Stepwise substitution of a minibinder against 7,8-dihydroneopterin aldolase

The target was 7,8-dihydroneopterin aldolase from Nitriliruptoria, with the sequence: MGAGDRIELVGLRAYGRHGVQPEEHTRGQPFVVDVTLSVDLRGAGASDALRDTVDYGALADRVRAAITDTRFDLIEALAEHVAGLALDEPRVEEASVRVAKPHAPVPADVGEVAVSVTRSRESAS

The starting minibinder had the sequence: SMSKKEIKRMVIRLWESGEFNEETEKLIESIIYELLASGDEEDRSFALWLIVILDLLKARREQQ

Co-folded model of the target and the binder:
């Protein structure tokens, strides 16, 4: 019974240059990314073997690098890109990604601006 | 000195009211300078917010 099993990377914070404003490109700002991976964990739970699960440390490093080393106008595009990185892991059936700008430069008193996407493996369609 | 929350509230009020002038522009610029000089990451992030909103305020004024 693996339905609902997941691995969560929560609160991954790094600086990036995403955004449409010129100062966002040149100065950068923090982004916070959450990644939720739908993965059957029963095998790893029974075996206690690292090879039976997702290497979330390596994934976290790739997500951190995506925040810092890419440049998109829209955080929707960053979220799409991160979802792709998560789905490159063969065990991942579905990835949910939330990308937040805690200091989004908008002329309103918002706590943050965020987008969330959910993408599944398309192998059968 | 003013907290980040008080500064944010002041700047949003300038945006909403349209009461942006040379004196408030200079005040915001001095705050940006101090934030960038501090070396603190939270100050740098807040400085970005101020810089972008200041540019929007200046652009709106120029259209009038």
């Amino acid at each position: 019974m693996g339905a609902g099993d997941r691995i969560e990377l929560v609160g991954l914070r790094a600086y990036g240059r995403h955004g449409v404003q010129p100062e966002e490109h040149t100065r950068g700002q923090p982004f916070v990314v959450d990644v939720t991976l739908s993965v059957d964990l029963r095998g790893a739970g029974a075996s206690d073997a690292l090879r039976d699960t997702v290497d979330y440390g390596a994934l976290a490093d790739r997500v951190r690098a995506a925040i810092t080393d890419t440049r998109f106008d829209l955080i929707e595009a960053l979220a799409e890109h991160v979802a792709g990185l998560a789905l490159d892991e063969p065990r991942v059936e579905e990835a949910s990604v939330r990308v937040a700008k805690p200091h989004a430069p908008v002329p309103a008193d918002v706590g943050e601006v965020a987008v969330s996407v959910t993408r599944s493996r398309e192998s059968a369609s | 000195s003013m907290s980040k929350k008080e500064i944010k509230r002041m700047v949003i009020r300038l945006w909403e009211s349209g009461e942006f002038n040379e004196e408030t522009e200079k005040l915001i610029e001095s705050i940006i300078y101090e934030l960038l000089a501090s070396g603190d990451e939270e100050d740098r992030s807040f400085a970005l917010w101020l810089i972008v909103i200041l540019d929007l305020l200046k652009a709106r004024r120029e259209q009038q």

The structures and binding effects described here, however plausible, were computed and not measured.

In the first step, E42D was introduced into the binder and left predicted affinity about the same. E42, on the binder's third helix, had formed a salt bridge with target R13 and a hydrogen bond with target H103. The variant could not be placed reliably, so the contacts of the shorter acid were unknown, and the starting design remained the parent sequence.

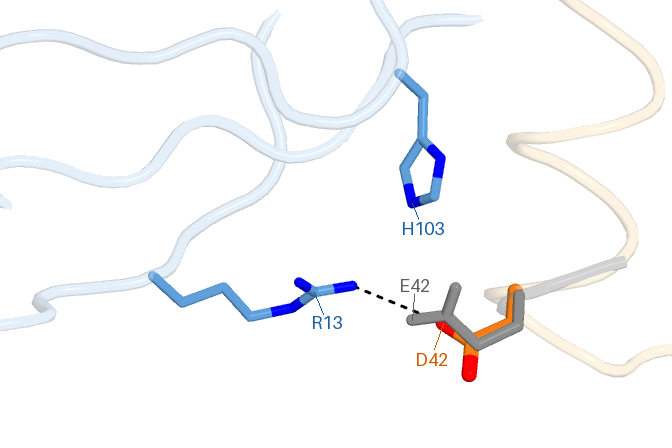
E42D is shown with target R13 and H103, with the old side chain in gray, the new one in orange and target residues in blue. Only one of the repeated predictions is pictured each time, with dashes for its possible hydrogen bonds; the discussion ignores those that don't recur across predictions.

In the variant combining K8Q, I12G and S45Y, predicted recognition of the target was poorer. On the binder's first helix, K8 had paired with target D109 and hydrogen-bonded to the backbone of V110, while I12 lay against target A108 and D109. On the third, S45 had rested on target H103. No dependable pose emerged, and no single substitution could be blamed. All three were discarded.

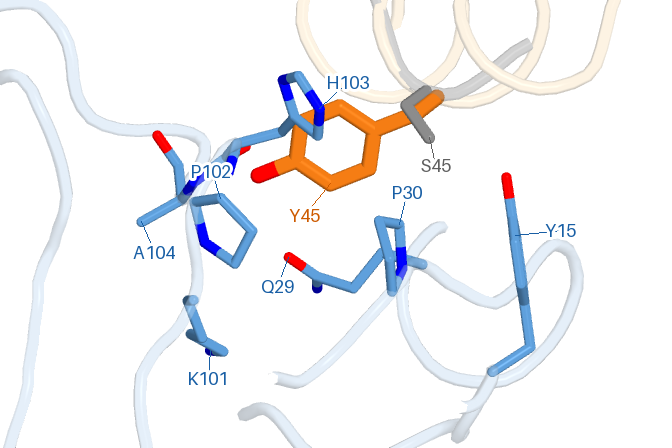
S45Y is laid onto the earlier design's pose among target Y15, Q29, P30, K101, P102, H103 and A104.

After S45G, the binder was predicted to bind more tightly. Where serine had pressed on target H103, glycine only grazed target Y15, P30 and H103, and binder V52 gained contact with target E23. Removing the side chain may have let the helix settle more closely. S45G entered the parent sequence.

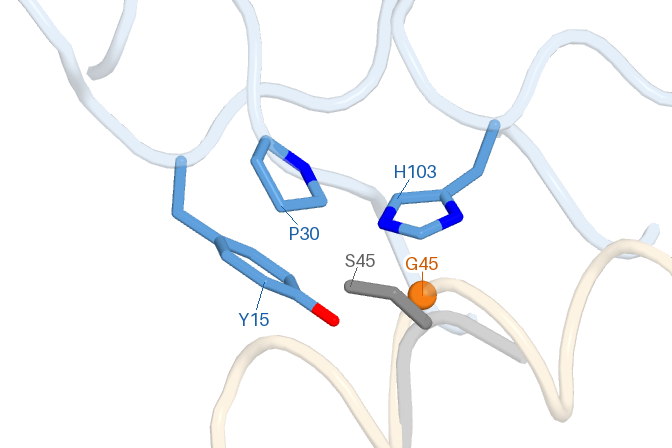
S45G is shown with target Y15, P30 and H103.

For E42K, the predicted outcome was a loss of affinity. Lysine gave up the salt bridge to target R13 and the hydrogen bond to H103, which it merely brushed, and binder V52 lost contact with target E23. A positive charge was probably ill suited to the vicinity of an arginine, and the substitution was dropped.

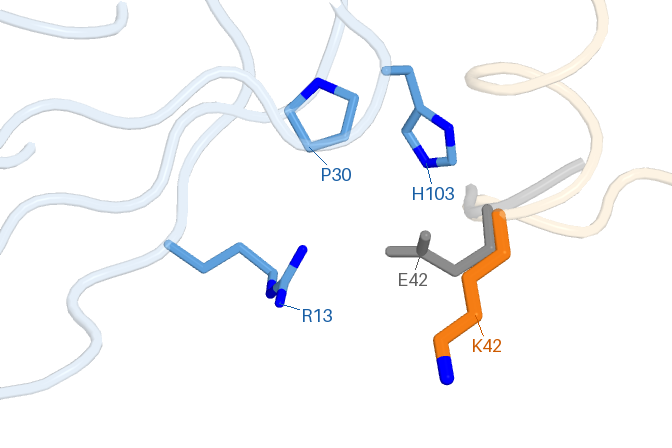
E42K is shown with target R13, P30 and H103.

Tried again, now alongside G45, E42D gave a higher modelled affinity than the parent sequence. Aspartate kept the hydrogen bond to target H103 and also lay against that residue, as did binder F46, although this model lacked the salt bridge to target R13. Since the same substitution had been neutral beside S45, the shorter acid perhaps needed the room left by glycine. It was carried forward.

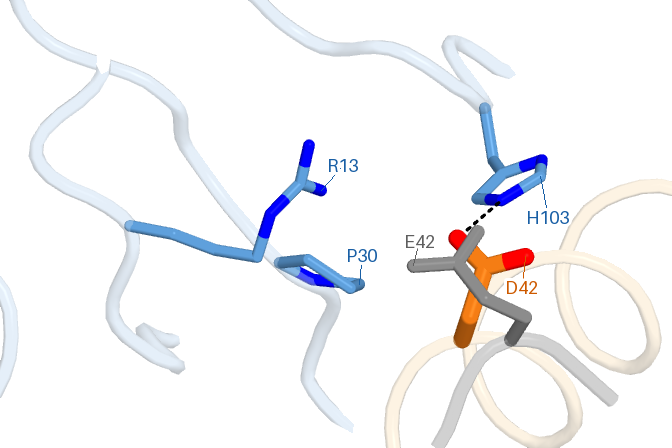
E42D is shown with target R13, P30 and H103.

Introducing I12V conserved the predicted affinity. Isoleucine had contacted target P107 and A108, whereas valine met A108 and D109, and binder W49 gained a hydrogen bond to the backbone of target A104. Either branched hydrophobic residue seemed adequate against this loop, and the parent sequence kept I12.

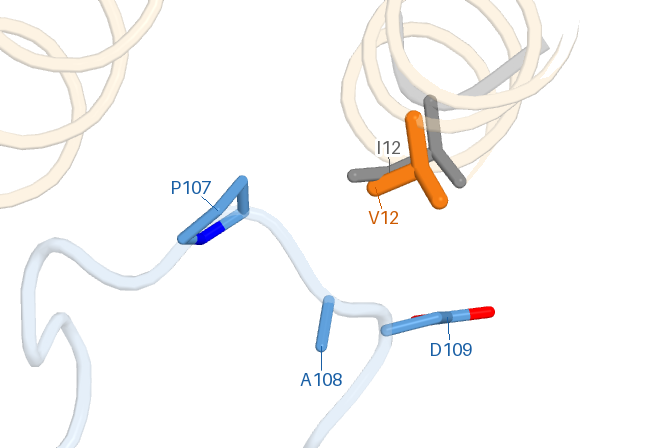
I12V is shown with target P107, A108 and D109.

In the Y33E variant, computed recognition of the target was better. Neither tyrosine nor glutamate at this position, on the binder's second helix, made a lasting contact with the target, so the contacts did not explain the gain. The substitution was retained.

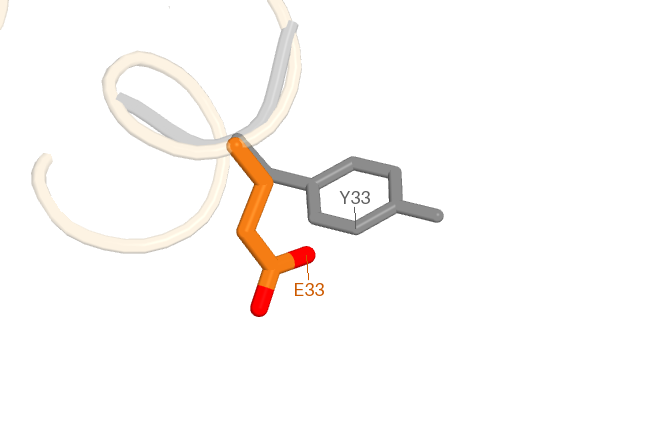
Y33E is shown, with no target residue near enough to be drawn.

After V52I, the binder was expected to bind much as before. Both residues sat against target Q21, E23 and P105. Binder L48 gained contact with target R27, while binder I51 lost contact with target E23. The extra carbon was apparently tolerated without benefit, and V52 stayed.

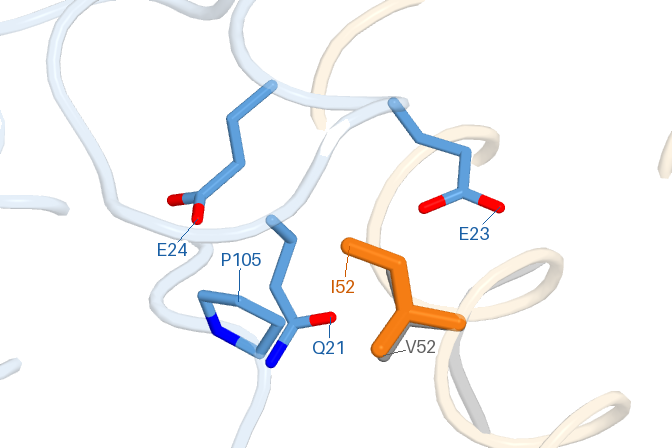
V52I is shown with target Q21, E23, E24 and P105.

The prediction for F46L was a loss of affinity. Both side chains made only glancing contact with target H103, and binder I12 shifted from target P107 toward D109. An aromatic ring may have suited the histidine better, but such light contacts offered little explanation. F46 was kept.

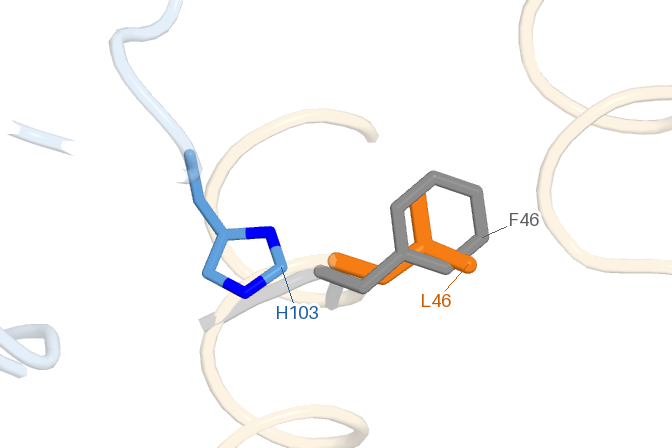
F46L is shown with target H103.

With R9K, L36E and V52I together, modelled affinity seemed the same as that of the parent sequence. Binder position 9 remained at the fringe of target D109, and I52 kept the partners of valine, with the same shifts at binder L48 and I51 as before. On the second helix, E36 formed a salt bridge with target R27, which leucine had scarcely reached. Despite this new ion pair, the set brought no net gain and was not adopted.

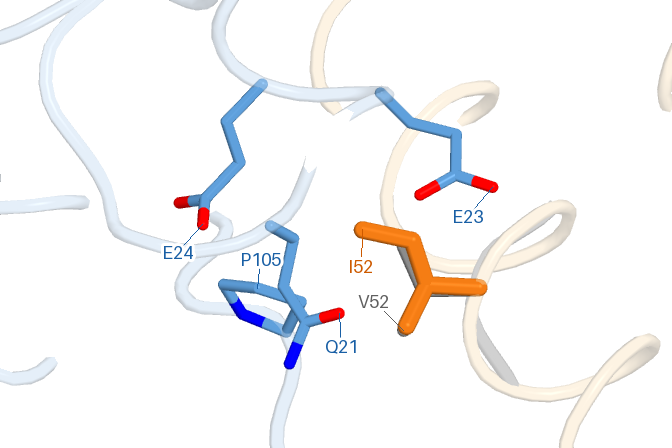
V52I is shown with target Q21, E23, E24 and P105.

Introduced into the binder, L48G severely compromised predicted affinity. Leucine, on the third helix, had nestled against target E23, E24 and Q29, whereas glycine hardly reached E23. Binder L36 gained contact with target R27, and binder D55 no longer lay near the like charge of target E23, but neither change compensated. Leucine probably covered the aliphatic portions of these polar side chains, and it was retained.

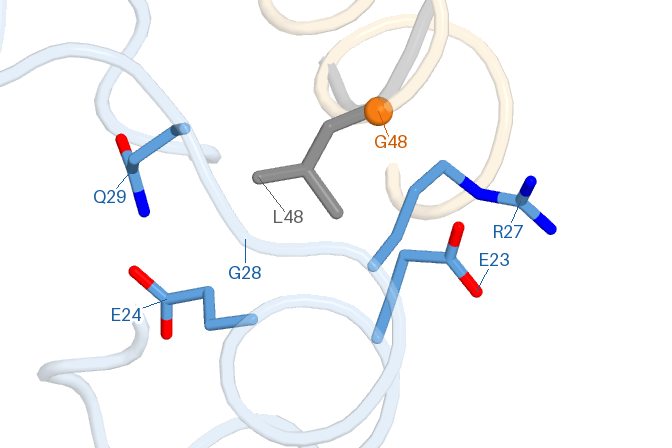
L48G is shown with target E23, E24, R27, G28 and Q29.

In the variant carrying K8R, I51E and I53E, predicted recognition was far poorer. In the parent sequence, K8 had hydrogen-bonded to the backbone of target V110, I51 had lain against target E23 and R27, and I53 against target V106 and P107. The variant had no reliable pose. Placing carboxylates beside an acid and on a nonpolar patch was plausibly costly, although the individual effects were not separated. None was kept.

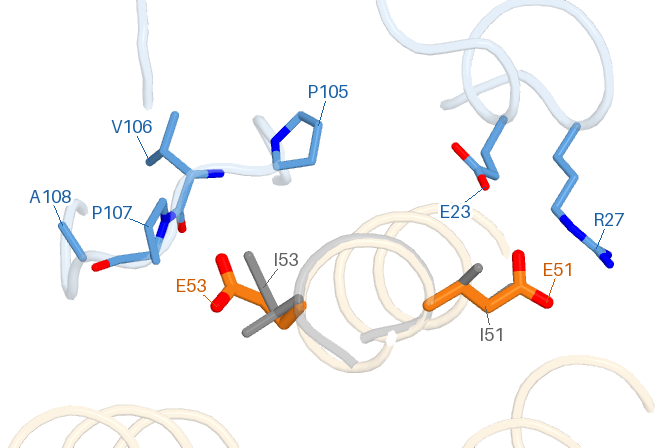
I53E and I51E are laid onto the earlier design's pose with target E23, R27, P105, V106, P107 and A108.

After L48H, the binder was predicted to bind much more loosely. The complex could not be modelled with confidence, but a flat, polar ring presumably could not reproduce the fit of leucine against target E23, E24 and Q29. Taken with L48G, this suggested that the site needed hydrophobic bulk. The parent sequence was unchanged.

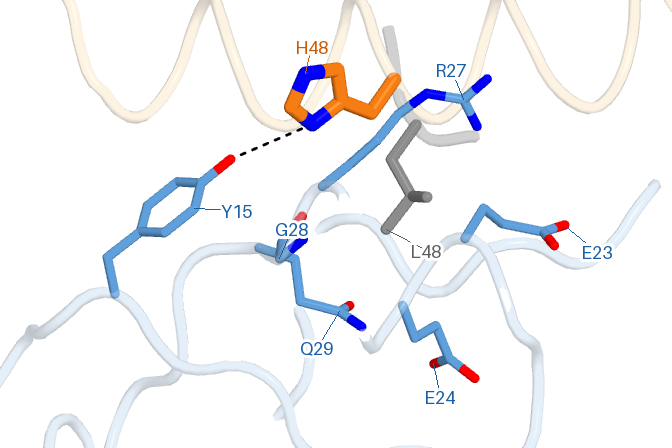
L48H is shown with target Y15, E23, E24, R27, G28 and Q29.

For W49Y, the computed result was a loss of affinity. Tryptophan had rested on target P105 and hydrogen-bonded to the backbone of V106. Tyrosine contacted target H103 and P105 but lacked that bond, suggesting that the indole NH mattered as well as the aromatic surface. W49 was preserved.

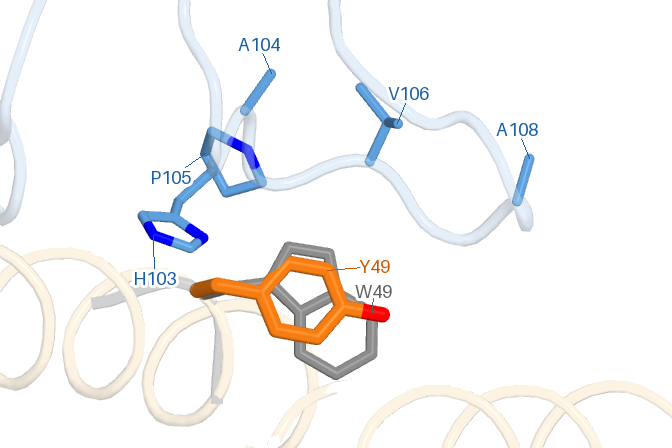
W49Y is shown with target H103, A104, P105, V106 and A108.

Combining E41R, D42K and L48D gave a modelled affinity far below that of the parent sequence. Binder E41 had leaned on target Y15, D42 had engaged target H103 and by now also formed a salt bridge with R13, and L48 had covered target E23, E24 and Q29. No trustworthy pose was obtained. The loss agreed with the earlier results for lysine at position 42 and for replacing L48, but could not be apportioned. The set was discarded.

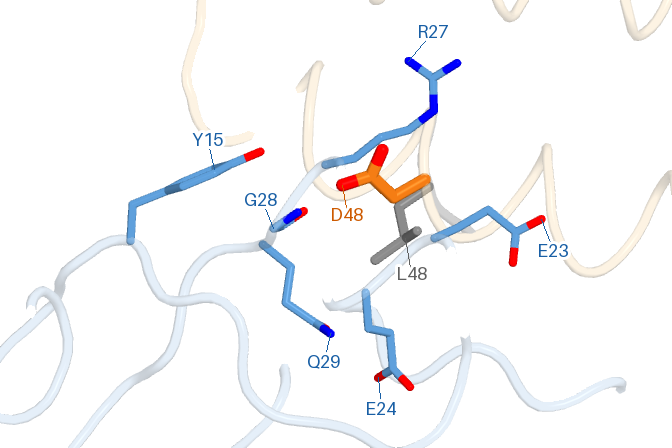
L48D is laid onto the earlier design's pose with target Y15, E23, E24, R27, G28 and Q29.

Introducing E41D improved predicted affinity. Both acids, on the binder's third helix, lay against target Y15. The shorter one may have fitted more easily, although no new contact accounted for the gain. E41D joined the parent sequence.

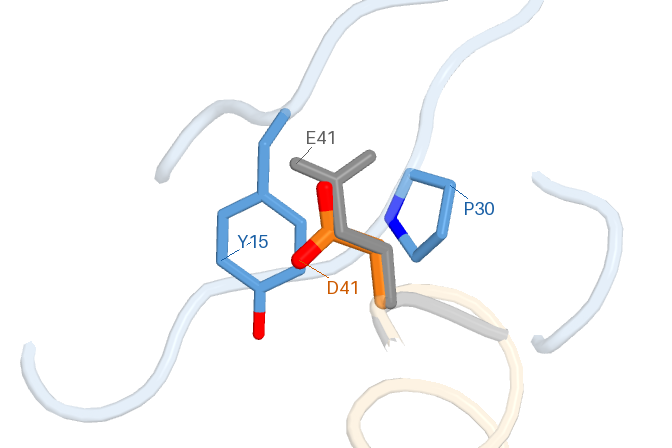
E41D is shown with target Y15 and P30.

In the variant bearing I12V, D55K and L56F, predicted recognition was better. Binder D55 had held a negative charge near target E23, whereas lysine lay along E23, formed a salt bridge with it and hydrogen-bonded to target Q21. Binder F56 kept the contact of leucine with target P107 and also reached Q21. Binder V12 touched target A108 but no longer P107, W49 gained a hydrogen bond to the backbone of target A104, and I51 lost contact with target E23. Because I12V alone had been neutral, the gain more likely arose at position 55, 56 or both, though neither was tested alone. All three were carried forward.

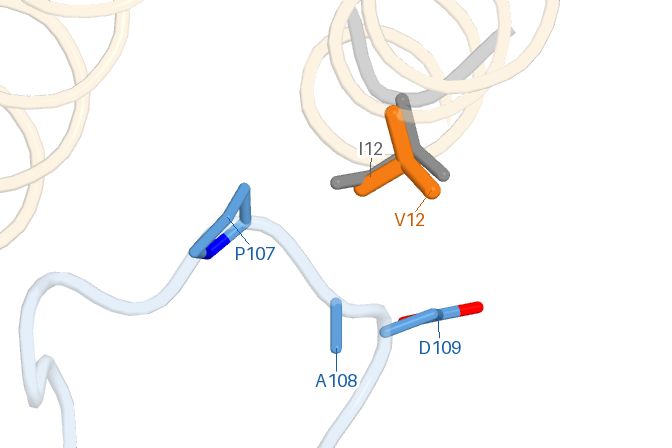
I12V is shown with target P107, A108 and D109.

After K5R, W49Y and V52I, the binder was expected to bind more loosely. Binder R5 formed a salt bridge with target D109 where lysine had lacked a stable partner, I52 added contact with target E24, and L48 reached target R27. However, Y49 lay on target H103 and P105 without the backbone hydrogen bonds to A104 and V106, and binder F56 lost target P107. The earlier single substitutions pointed to W49Y as the likeliest cause, and the set was dropped.

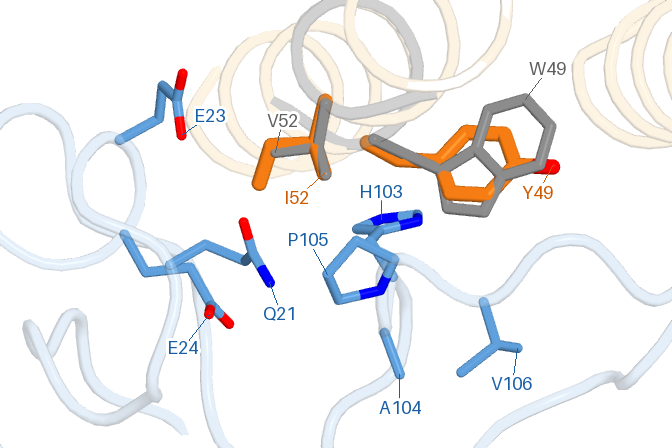
W49Y and V52I are shown with target Q21, E23, E24, H103, A104, P105 and V106.

The best design thus carried I12V, Y33E, E41D, E42D, S45G, D55K and L56F. It had a confidently modelled interface and was predicted to bind far better than the starting design. Its sequence was: SMSKKEIKRMVVRLWESGEFNEETEKLIESIIEELLASGDDDDRGFALWLIVILKFLKARREQQ

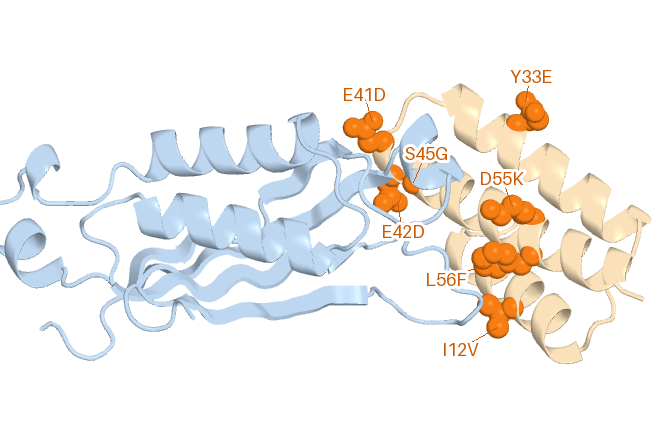
The whole final complex is shown with the target in pale blue, the binder in pale orange and the side chains that differ from the start as orange spheres.

Overall, the predictions favored an interface carried by the binder's third helix. Its clearest requirements were leucine at position 48, against target E23, E24 and Q29, and tryptophan at 49, which covered target P105 while hydrogen-bonding to the loop backbone. Around them lay hydrophobic residues at 51, 52 and 53, with valine and isoleucine equally acceptable at 52. Near target Y15 and H103, the models preferred aspartate at binder positions 41 and 42, glycine at 45 and phenylalanine at 46. Lysine at 55, opposite target E23, and phenylalanine at 56 were favored as part of a combination. On the first helix, binder K8, R9, W15 and a branched hydrophobic residue at 12 held the target loop from P107 to V110, while glutamate at binder position 33 helped for no evident reason.

The predictions disfavored a very small or polar residue at binder position 48, tyrosine at 49, leucine at 46 and lysine at 42, and, on the evidence of a combined variant only, acids at 51 and 53. Variants that added salt bridges from positions 5 or 36 showed no net predicted gain, so preserving the central packing and backbone hydrogen bonds appeared to take priority.